# Antibody variants against a DUF4258 domain-containing protein

The target is a DUF4258 domain-containing protein from a Syntrophomonadaceae bacterium.

Target sequence: MDIVVSQHAIKRYRKRTFSFDQSDQEVEALLANVVQKGQILSRRPGDVWELKYRDSYVVVDIDIDSDKVTVITFLGDQVYRRWAKKKEIMPRYVPRKVAR

Starting antibody Fv, numbered sequentially along each chain: VH: EVKLVESGGGLVKPGGSLKLSCAASGFDIKNKVMSWVRQTADKRLEWVASIEPSGNIYYSGSVKGRFTISRDIARNILYLQMSSLRSEDTAMYYCARMNEFFKAFSYWGQGTLVTVSA VL: DVVVTQTPLSLPVSLGDQASISCRSSQSLLDSDGLNSLEWYLQKPGQSPKLLIYKASNRKSGVPDRFSGSGSGTDFTLKISRVEAEDLGVYYCFQALGDVFTFGGGTKLEIK

Predicted complex (target, then binder):
Amino acid sequence: MDIVVSQHAIKRYRKRTFSFDQSDQEVEALLANVVQKGQILSRRPGDVWELKYRDSYVVVDIDIDSDKVTVITFLGDQVYRRWAKKKEIMPRYVPRKVAR
Amino acid sequence: EVKLVESGGGLVKPGGSLKLSCAASGFDIKNKVMSWVRQTADKRLEWVASIEPSGNIYYSGSVKGRFTISRDIARNILYLQMSSLRSEDTAMYYCARMNEFFKAFSYWGQGTLVTVSA
Amino acid sequence: DVVVTQTPLSLPVSLGDQASISCRSSQSLLDSDGLNSLEWYLQKPGQSPKLLIYKASNRKSGVPDRFSGSGSGTDFTLKISRVEAEDLGVYYCFQALGDVFTFGGGTKLEIK
């Protein structure tokens, strides 16, 4: 399985976990682990899927032909979600068409 | 770009052996779930065997103990060693790549024919 | 082993007709992710099989939208809203729950 982690997902991970001292490679490995070990929560149009592993939630694009998974964004962990709920912030995936 | 080309099929007597090859191009087989699927003359499809990137191997009950799936990662070739062949093993043998996430065969070769006849 | 059973075995149609193919499983195909582990393949004359639908209802890229898959648990359906000549061939359902995979017996879509 070929897993690619977008720069957007890395940025979201740092922002939403408040973890700013990890390298890009460390964050990529954490997010790739959600793909490798996670469960599917829901499907959206355009082969976009929400995954969960433990307390980590991501949105991925799965290309069945290339067998490639792209981590598009990180939705948050339990700490972020509690904080966002208190602020009435609703972190939601904004649907977008997967480029070609 | 992804291509799978099977070879090694032919006529063999019951009890005989035959080794099939599948040359893969456009990807590395070490990173993919690779499988053999066969089709009998009545057009029924039967999964035969799979090998995962980890090296874990799965066989259908009909071939377990008689067939061995293996791979040469350096040459990018998938193999099926068939032994103790029976007439019911007569089929077109396809090499196929399975998507790990959805467990669906997204790429298939053209097939190689194995005929087991006295 | 999980057994999947297709009906009908032969489906004669006229071009432009709707076609419907049933696949029934001996046990639920709902996996731990909440997806149904059932695929549909088409084998056109002289060709190897090709994937049409994965996880019961998801069309593979390039498959026309006249193909639709539905169902859950043990009962699944493939529909073709307007049959075209290129749709002729043998359709197979396939289950991949667990470590042993099985195909349905096939449904031949052919012209009346």

All structures and binding outcomes here are computed predictions, not measurements.

## Variant 1

Problem: What follows from swapping heavy Phe102 to Leu in CDR-H3 and light Ser32 to Gly in CDR-L1?

Solution: The pair is predicted to be harmful, so the starting design remains the baseline. Phe102 rests against target Trp49, Ile62 and Ile64, while Ser32 only grazes target Gln39. The variant cannot be placed reliably on the target. Leucine may cover the hydrophobic patch less well, though glycine could also loosen its loop.

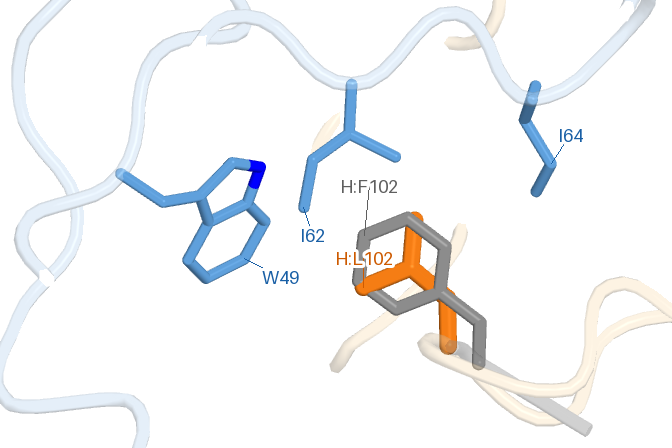
Heavy Phe102 to Leu beside target Trp49, Ile62 and Ile64, with the old side chain gray, the new one orange and target residues blue. Here and below, any dashes link polar atoms that lie close in one sampled model; some don't hold up in repeat predictions, and the text doesn't count them.

## Variant 2

Problem: How do heavy Lys32 to Arg in CDR-H1 and light Ser57 to Glu in CDR-L2 fare?

Solution: They are expected to enhance affinity and become the baseline. Lys32 forms a salt bridge with target Asp67. Arginine keeps it, adds another to target Asp2 and hydrogen-bonds to the target Ser66 backbone. Its broad charged group plausibly suits this acidic region. Light 57 makes no stable contact either way, but its contribution cannot be separated.

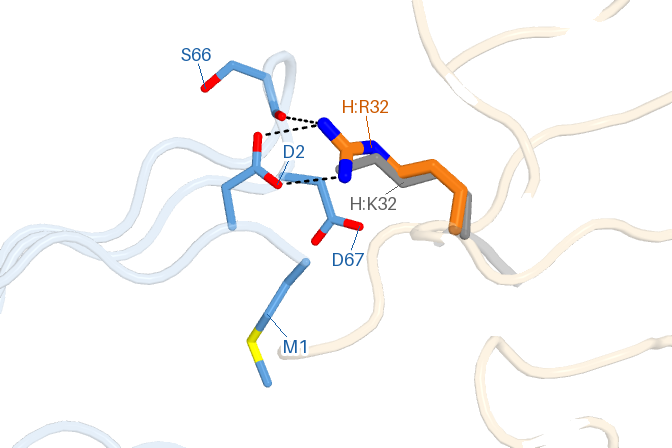
Heavy Lys32 to Arg near target Asp2, Ser66 and Asp67.

## Variant 3

Problem: What happens with heavy Tyr107 to Trp in CDR-H3 and light Tyr54 to Trp in the framework?

Solution: The variant underperforms the baseline in silico. Trp107 retains the hydrogen bond to the target Asp65 backbone but no longer packs against that residue. Trp54 adds target Trp49 to tyrosine's contact with target Ile64. The larger rings may fit less comfortably despite that addition.

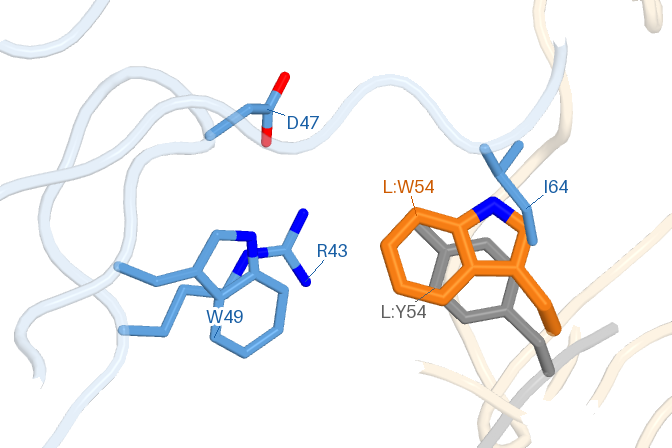
Light Tyr54 to Trp near target Trp49 and Ile64.

## Variant 4

Problem: What about heavy Tyr107 to Phe with light Tyr54 to Asp?

Solution: These swaps are expected to reduce affinity sharply, and no dependable binding geometry emerges. Phenylalanine lacks a hydroxyl to offer target Asp65, while aspartate replaces a ring lying against target Ile64 with a charge. Either change could be responsible.

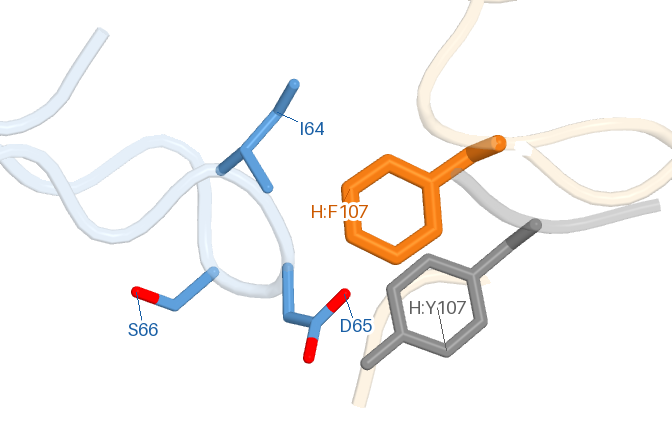
Heavy Tyr107 to Phe near target Ile64, Asp65 and Ser66.

## Variant 5

Problem: How do heavy Asn31 to Lys in CDR-H1, light Leu35 to Met in CDR-L1 and light Lys60 to His in CDR-L2 compare with the baseline?

Solution: The trio is predicted to be helpful and is carried forward. Heavy 31 keeps its backbone-to-backbone hydrogen bond with target Met1. Flexible Met35 touches target Ile40 as well as Trp49. His60 trades lysine's salt bridge with target Asp65 for a hydrogen bond and settles against target Ile64. Broader hydrophobic coverage may explain the gain, though no swap is isolated.

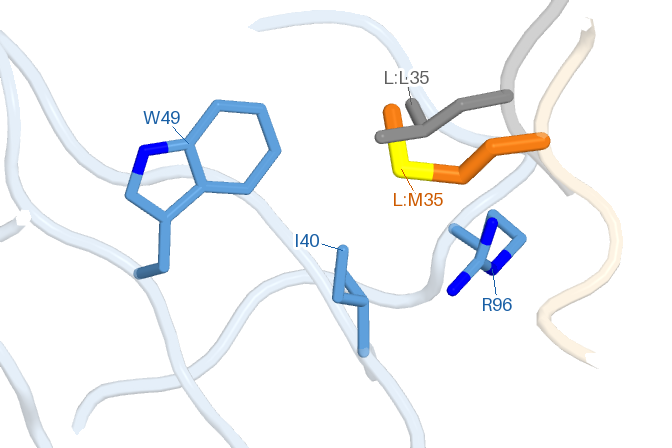
Light Leu35 to Met near target Ile40 and Trp49.

## Variant 6

Problem: What is the effect of heavy Arg97 to Tyr in CDR-H3 with light Arg59 to Trp in CDR-L2?

Solution: The pair is predicted to be very harmful. Tyr97 still hydrogen-bonds to the target Asp65 backbone, and light 59 still just brushes target Arg43. However, heavy Arg32 loses its salt bridge and backbone hydrogen bond with target Asp67, and heavy Tyr107 its bond to target Asp65. Removing positive charge near these aspartates may unsettle the network.

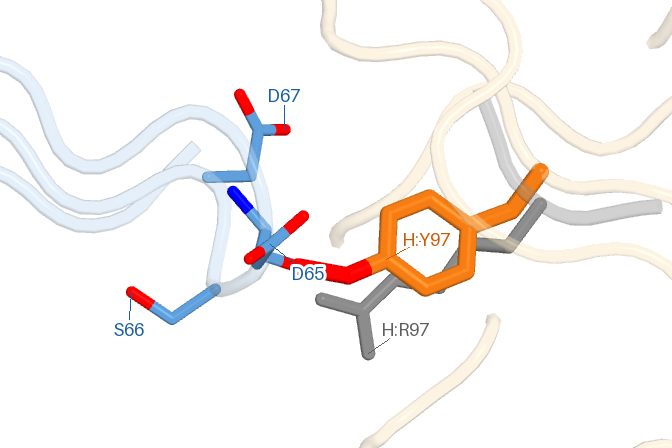
Heavy Arg97 to Tyr near target Asp65, Ser66 and Asp67.

## Variant 7

Problem: What does heavy Asn99 to Ser in CDR-H3 do alone?

Solution: This swap is expected to reduce affinity. Asparagine hydrogen-bonds to target Asp67 and the target Ile64 backbone, whereas serine keeps only the packing against Ile64. Heavy Arg32 also loses its salt bridge to target Asp67. Serine is probably too short to link the partners that the amide reaches.

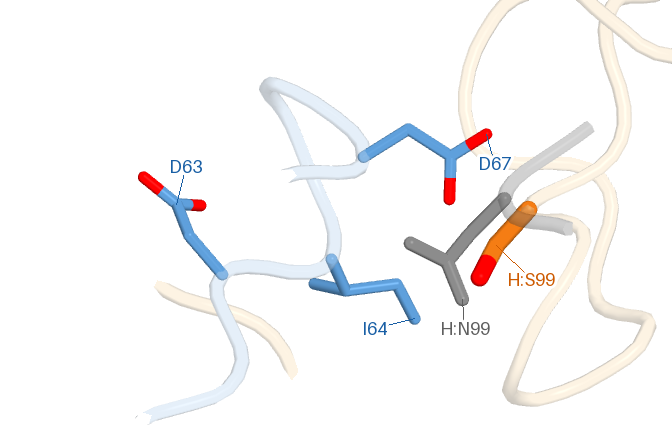
Heavy Asn99 to Ser near target Ile64 and Asp67.

## Variant 8

Problem: How do heavy Ser106 to Pro in CDR-H3 and light Gly34 to Ala in CDR-L1 fare?

Solution: In silico, they underperform the baseline. Heavy 106 skims target Ile64 and Asp65 before and after, and light 34 has no lasting contact. Elsewhere, light Leu51 and His60 stop packing against target Ile64. Both swaps restrict the backbone, so altered loop shape is a possible cause.

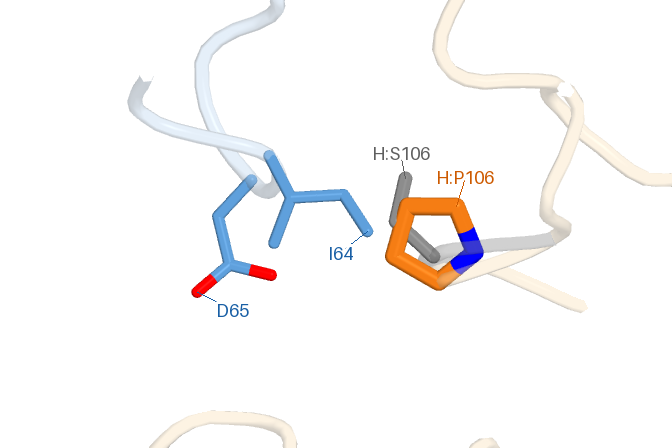
Heavy Ser106 to Pro near target Ile64 and Asp65.

## Variant 9

Problem: What follows from heavy Arg97 to Lys, heavy Phe101 to Leu in CDR-H3 and light Met35 to Phe?

Solution: A large loss of affinity is expected. Phe101 spans target Met1, Ile40, Leu51 and Ile62, but leucine loses Ile40 and Leu51. Lys97 keeps the bond to the target Asp65 backbone, although heavy Tyr107 loses its own. Phe35 adds target Leu41 and Ser42, which may not compensate for a poorly filled hydrophobic patch.

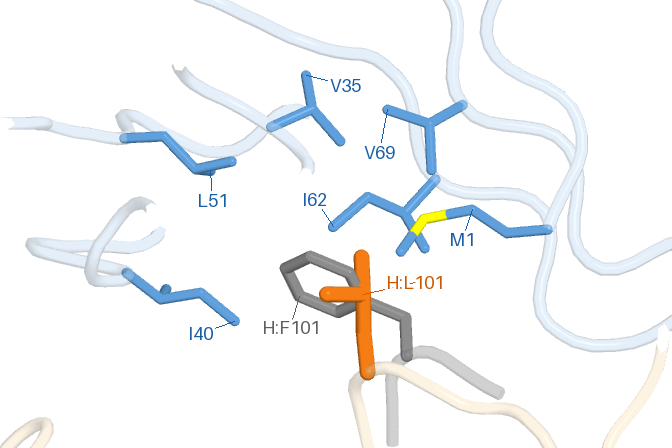
Heavy Phe101 to Leu near target Met1, Ile40, Leu51 and Ile62.

## Variant 10

Problem: What happens with heavy Asn99 to Phe, light Asp33 to Ser in CDR-L1 and light Met35 to Leu?

Solution: The variant underperforms badly in silico. Phe99 gains packing with target Ile62, Asp67 and Val69 but forfeits asparagine's hydrogen bonds, and heavy Glu100 loses its bonds to target Met1 and Asp67. Ser33 gains a bond to the target Ile40 backbone, while Leu35 keeps methionine's partners. As in variant 7, the missing amide seems costly.

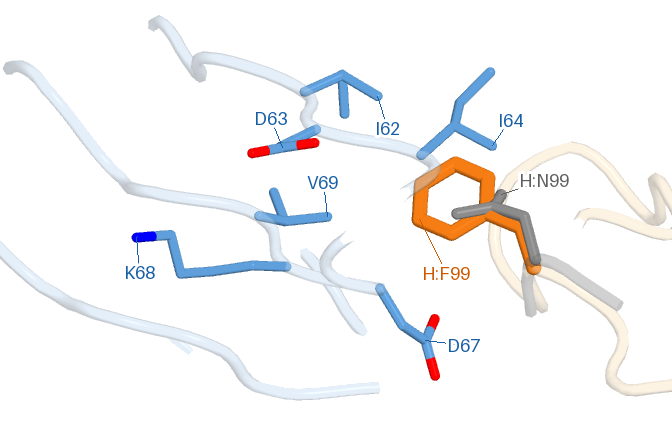
Heavy Asn99 to Phe near target Ile62, Ile64, Asp67 and Val69.

## Variant 11

Problem: How do light Tyr54 to Asn and light Asn58 to Asp in CDR-L2 affect the design?

Solution: They are predicted to be strongly harmful. Asp58 turns a hydrogen bond with target Arg43 into a salt bridge, but both positions stop packing against target Trp49. Light Met35 also loses target Ile40. The new charge pair apparently cannot make up for uncovering hydrophobic surface.

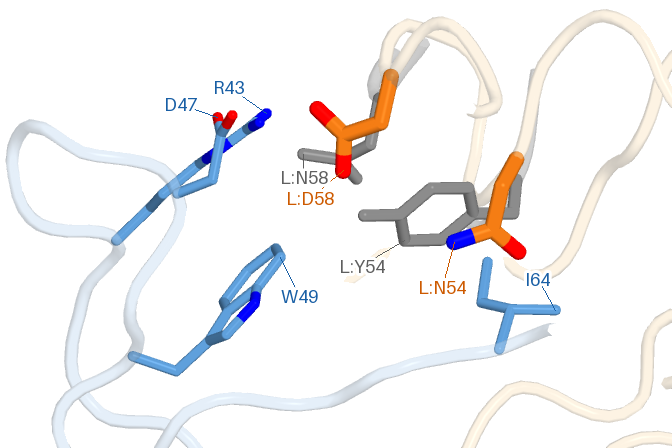
Light Tyr54 to Asn and Asn58 to Asp near target Arg43, Trp49 and Ile64.

## Variant 12

Problem: What comes of heavy Arg32 to Val, Asn99 to Arg and Glu100 to Met, the last two in CDR-H3?

Solution: Affinity is expected to fall steeply, and the variant has no trustworthy modelled position. In the baseline, all three residues hydrogen-bond to target Asp67, and Glu100 also engages target Met1. Methionine removes a negative charge near Asp67, but dismantling the polar network probably outweighs any relief.

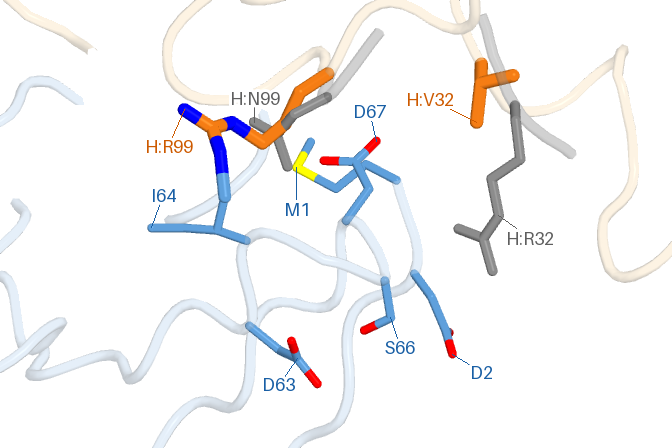
Heavy Arg32 to Val and Asn99 to Arg near target Asp2, Ile64 and Asp67.

## Variant 13

Problem: What does heavy Ala104 to Val in CDR-H3 do alone?

Solution: It outperforms the baseline in silico and replaces it. Alanine makes no consistent contact, whereas valine reaches target Ile64. Heavy Phe101 also picks up target Val35. The added methyl groups probably fill spare room beside the hydrophobic patch.

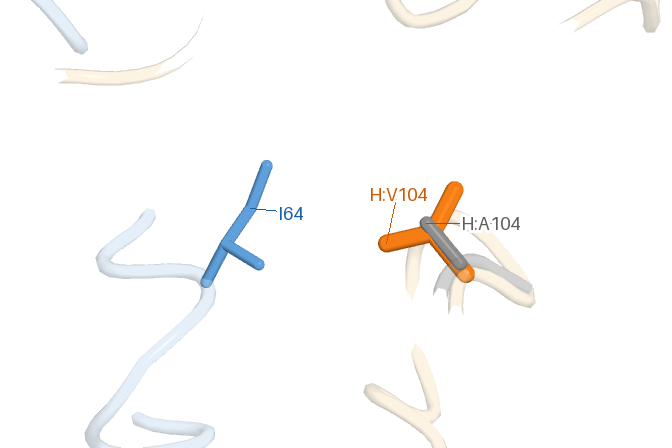
Heavy Ala104 to Val beside target Ile64.

## Variant 14

Problem: How do heavy Arg32 to Lys and light Glu57 to Thr fare?

Solution: The pair is predicted to be harmful. Lysine keeps the salt bridges to target Asp2 and Asp67 but loses the bond to the Asp67 backbone. Light 57 stays out of steady contact, while light Asp33 lets go of target Gln39 and Ile40. With variant 2, this suggests a preference for arginine, although light 57 changes both times.

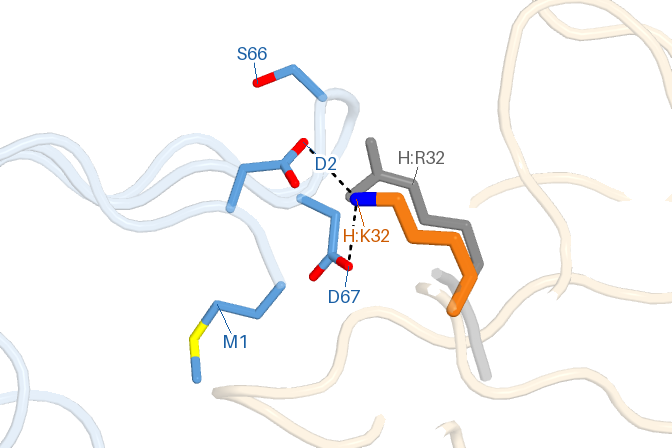
Heavy Arg32 to Lys near target Asp2 and Asp67.

## Variant 15

Problem: What follows from heavy Arg97 to Asn, light Asp33 to Gln and light Met35 to Leu?

Solution: Reduced affinity is expected. Asn97 loses the bond to the target Asp65 backbone, and heavy Arg32 its salt bridge to target Asp2. Gln33 hydrogen-bonds to the backbone of target Gly38 instead of Ile40, while Leu35 loses target Trp49. Shorter reach at heavy 97 and light 35 may both contribute.

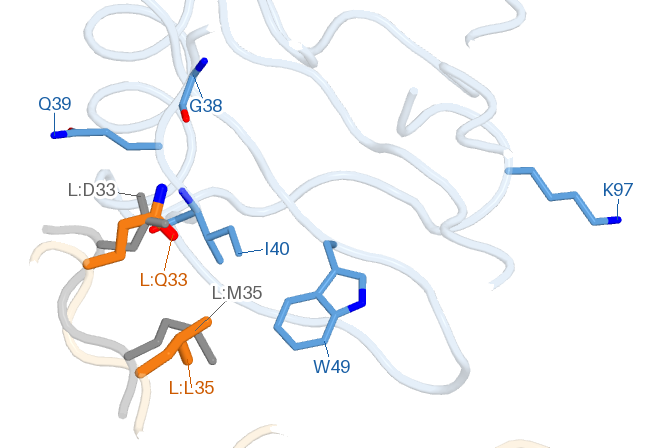
Light Asp33 to Gln and Met35 to Leu near target Gly38, Ile40 and Trp49.

## Variant 16

Problem: What happens with heavy Glu100 to Tyr, heavy Phe102 to Ala and light Tyr54 to Trp?

Solution: The combination is predicted to be severely harmful, and its placement on the target is uncertain. Alanine removes the ring covering target Trp49, Ile62 and Ile64, likely leaving a gap. Replacing Glu100 beside target Met1 and enlarging Tyr54 beside target Trp49 could add to the loss.

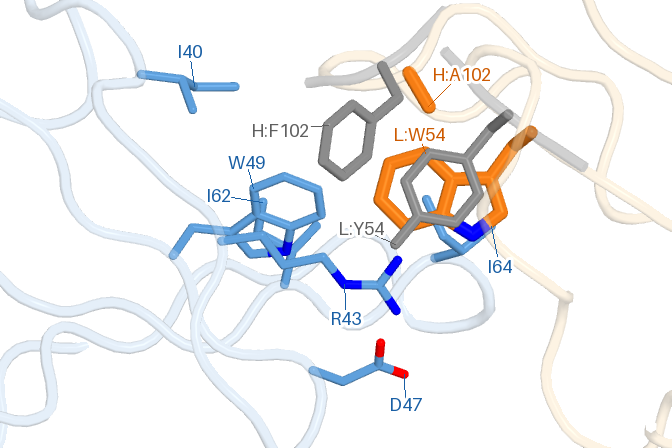
Light Tyr54 to Trp and heavy Phe102 to Ala near target Trp49, Ile62 and Ile64.

## What the predictions favor

Variant 13 is the best overall and, with a confidently modelled interface, far outperforms the start in silico. It carries heavy Lys31, Arg32 and Val104 with light Met35, Glu57 and His60.

Final sequence: VH: EVKLVESGGGLVKPGGSLKLSCAASGFDIKKRVMSWVRQTADKRLEWVASIEPSGNIYYSGSVKGRFTISRDIARNILYLQMSSLRSEDTAMYYCARMNEFFKVFSYWGQGTLVTVSA VL: DVVVTQTPLSLPVSLGDQASISCRSSQSLLDSDGMNSLEWYLQKPGQSPKLLIYKAENRHSGVPDRFSGSGSGTDFTLKISRVEAEDLGVYYCFQALGDVFTFGGGTKLEIK

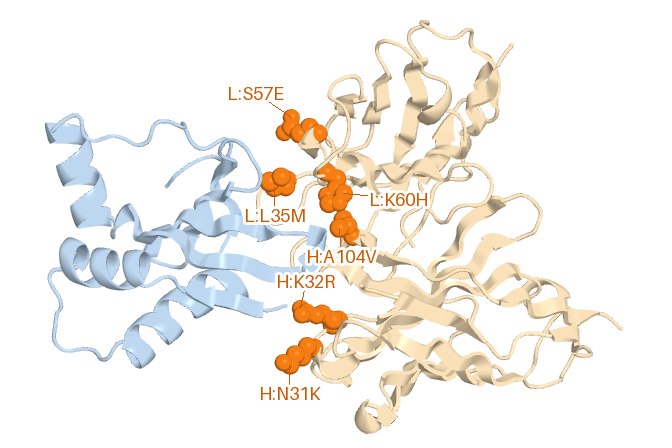
The whole final complex, with the target pale blue, the binder pale orange and side chains that differ from the start as orange spheres.

The predictions favor close coverage of target Ile40, Trp49, Ile62 and Ile64: phenylalanines at heavy 101 and 102, tyrosine at light 54, flexible methionine at light 35 and compact valine at heavy 104.

Around target Asp2, Asp65 and Asp67, they favor hydrogen-bond donors with enough reach: arginines at heavy 32 and 97, asparagine at heavy 99, tyrosine at heavy 107 and histidine at light 60. Only Asn99 and Val104 are supported by single swaps, so the other preferences are inferred from combinations.

The predictions argue against shrinking the central aromatic side chains, stiffening the neighboring loops, or trading hydrogen bonds around target Asp67 for bulk. Even a new salt bridge appears a poor exchange for packing against target Trp49.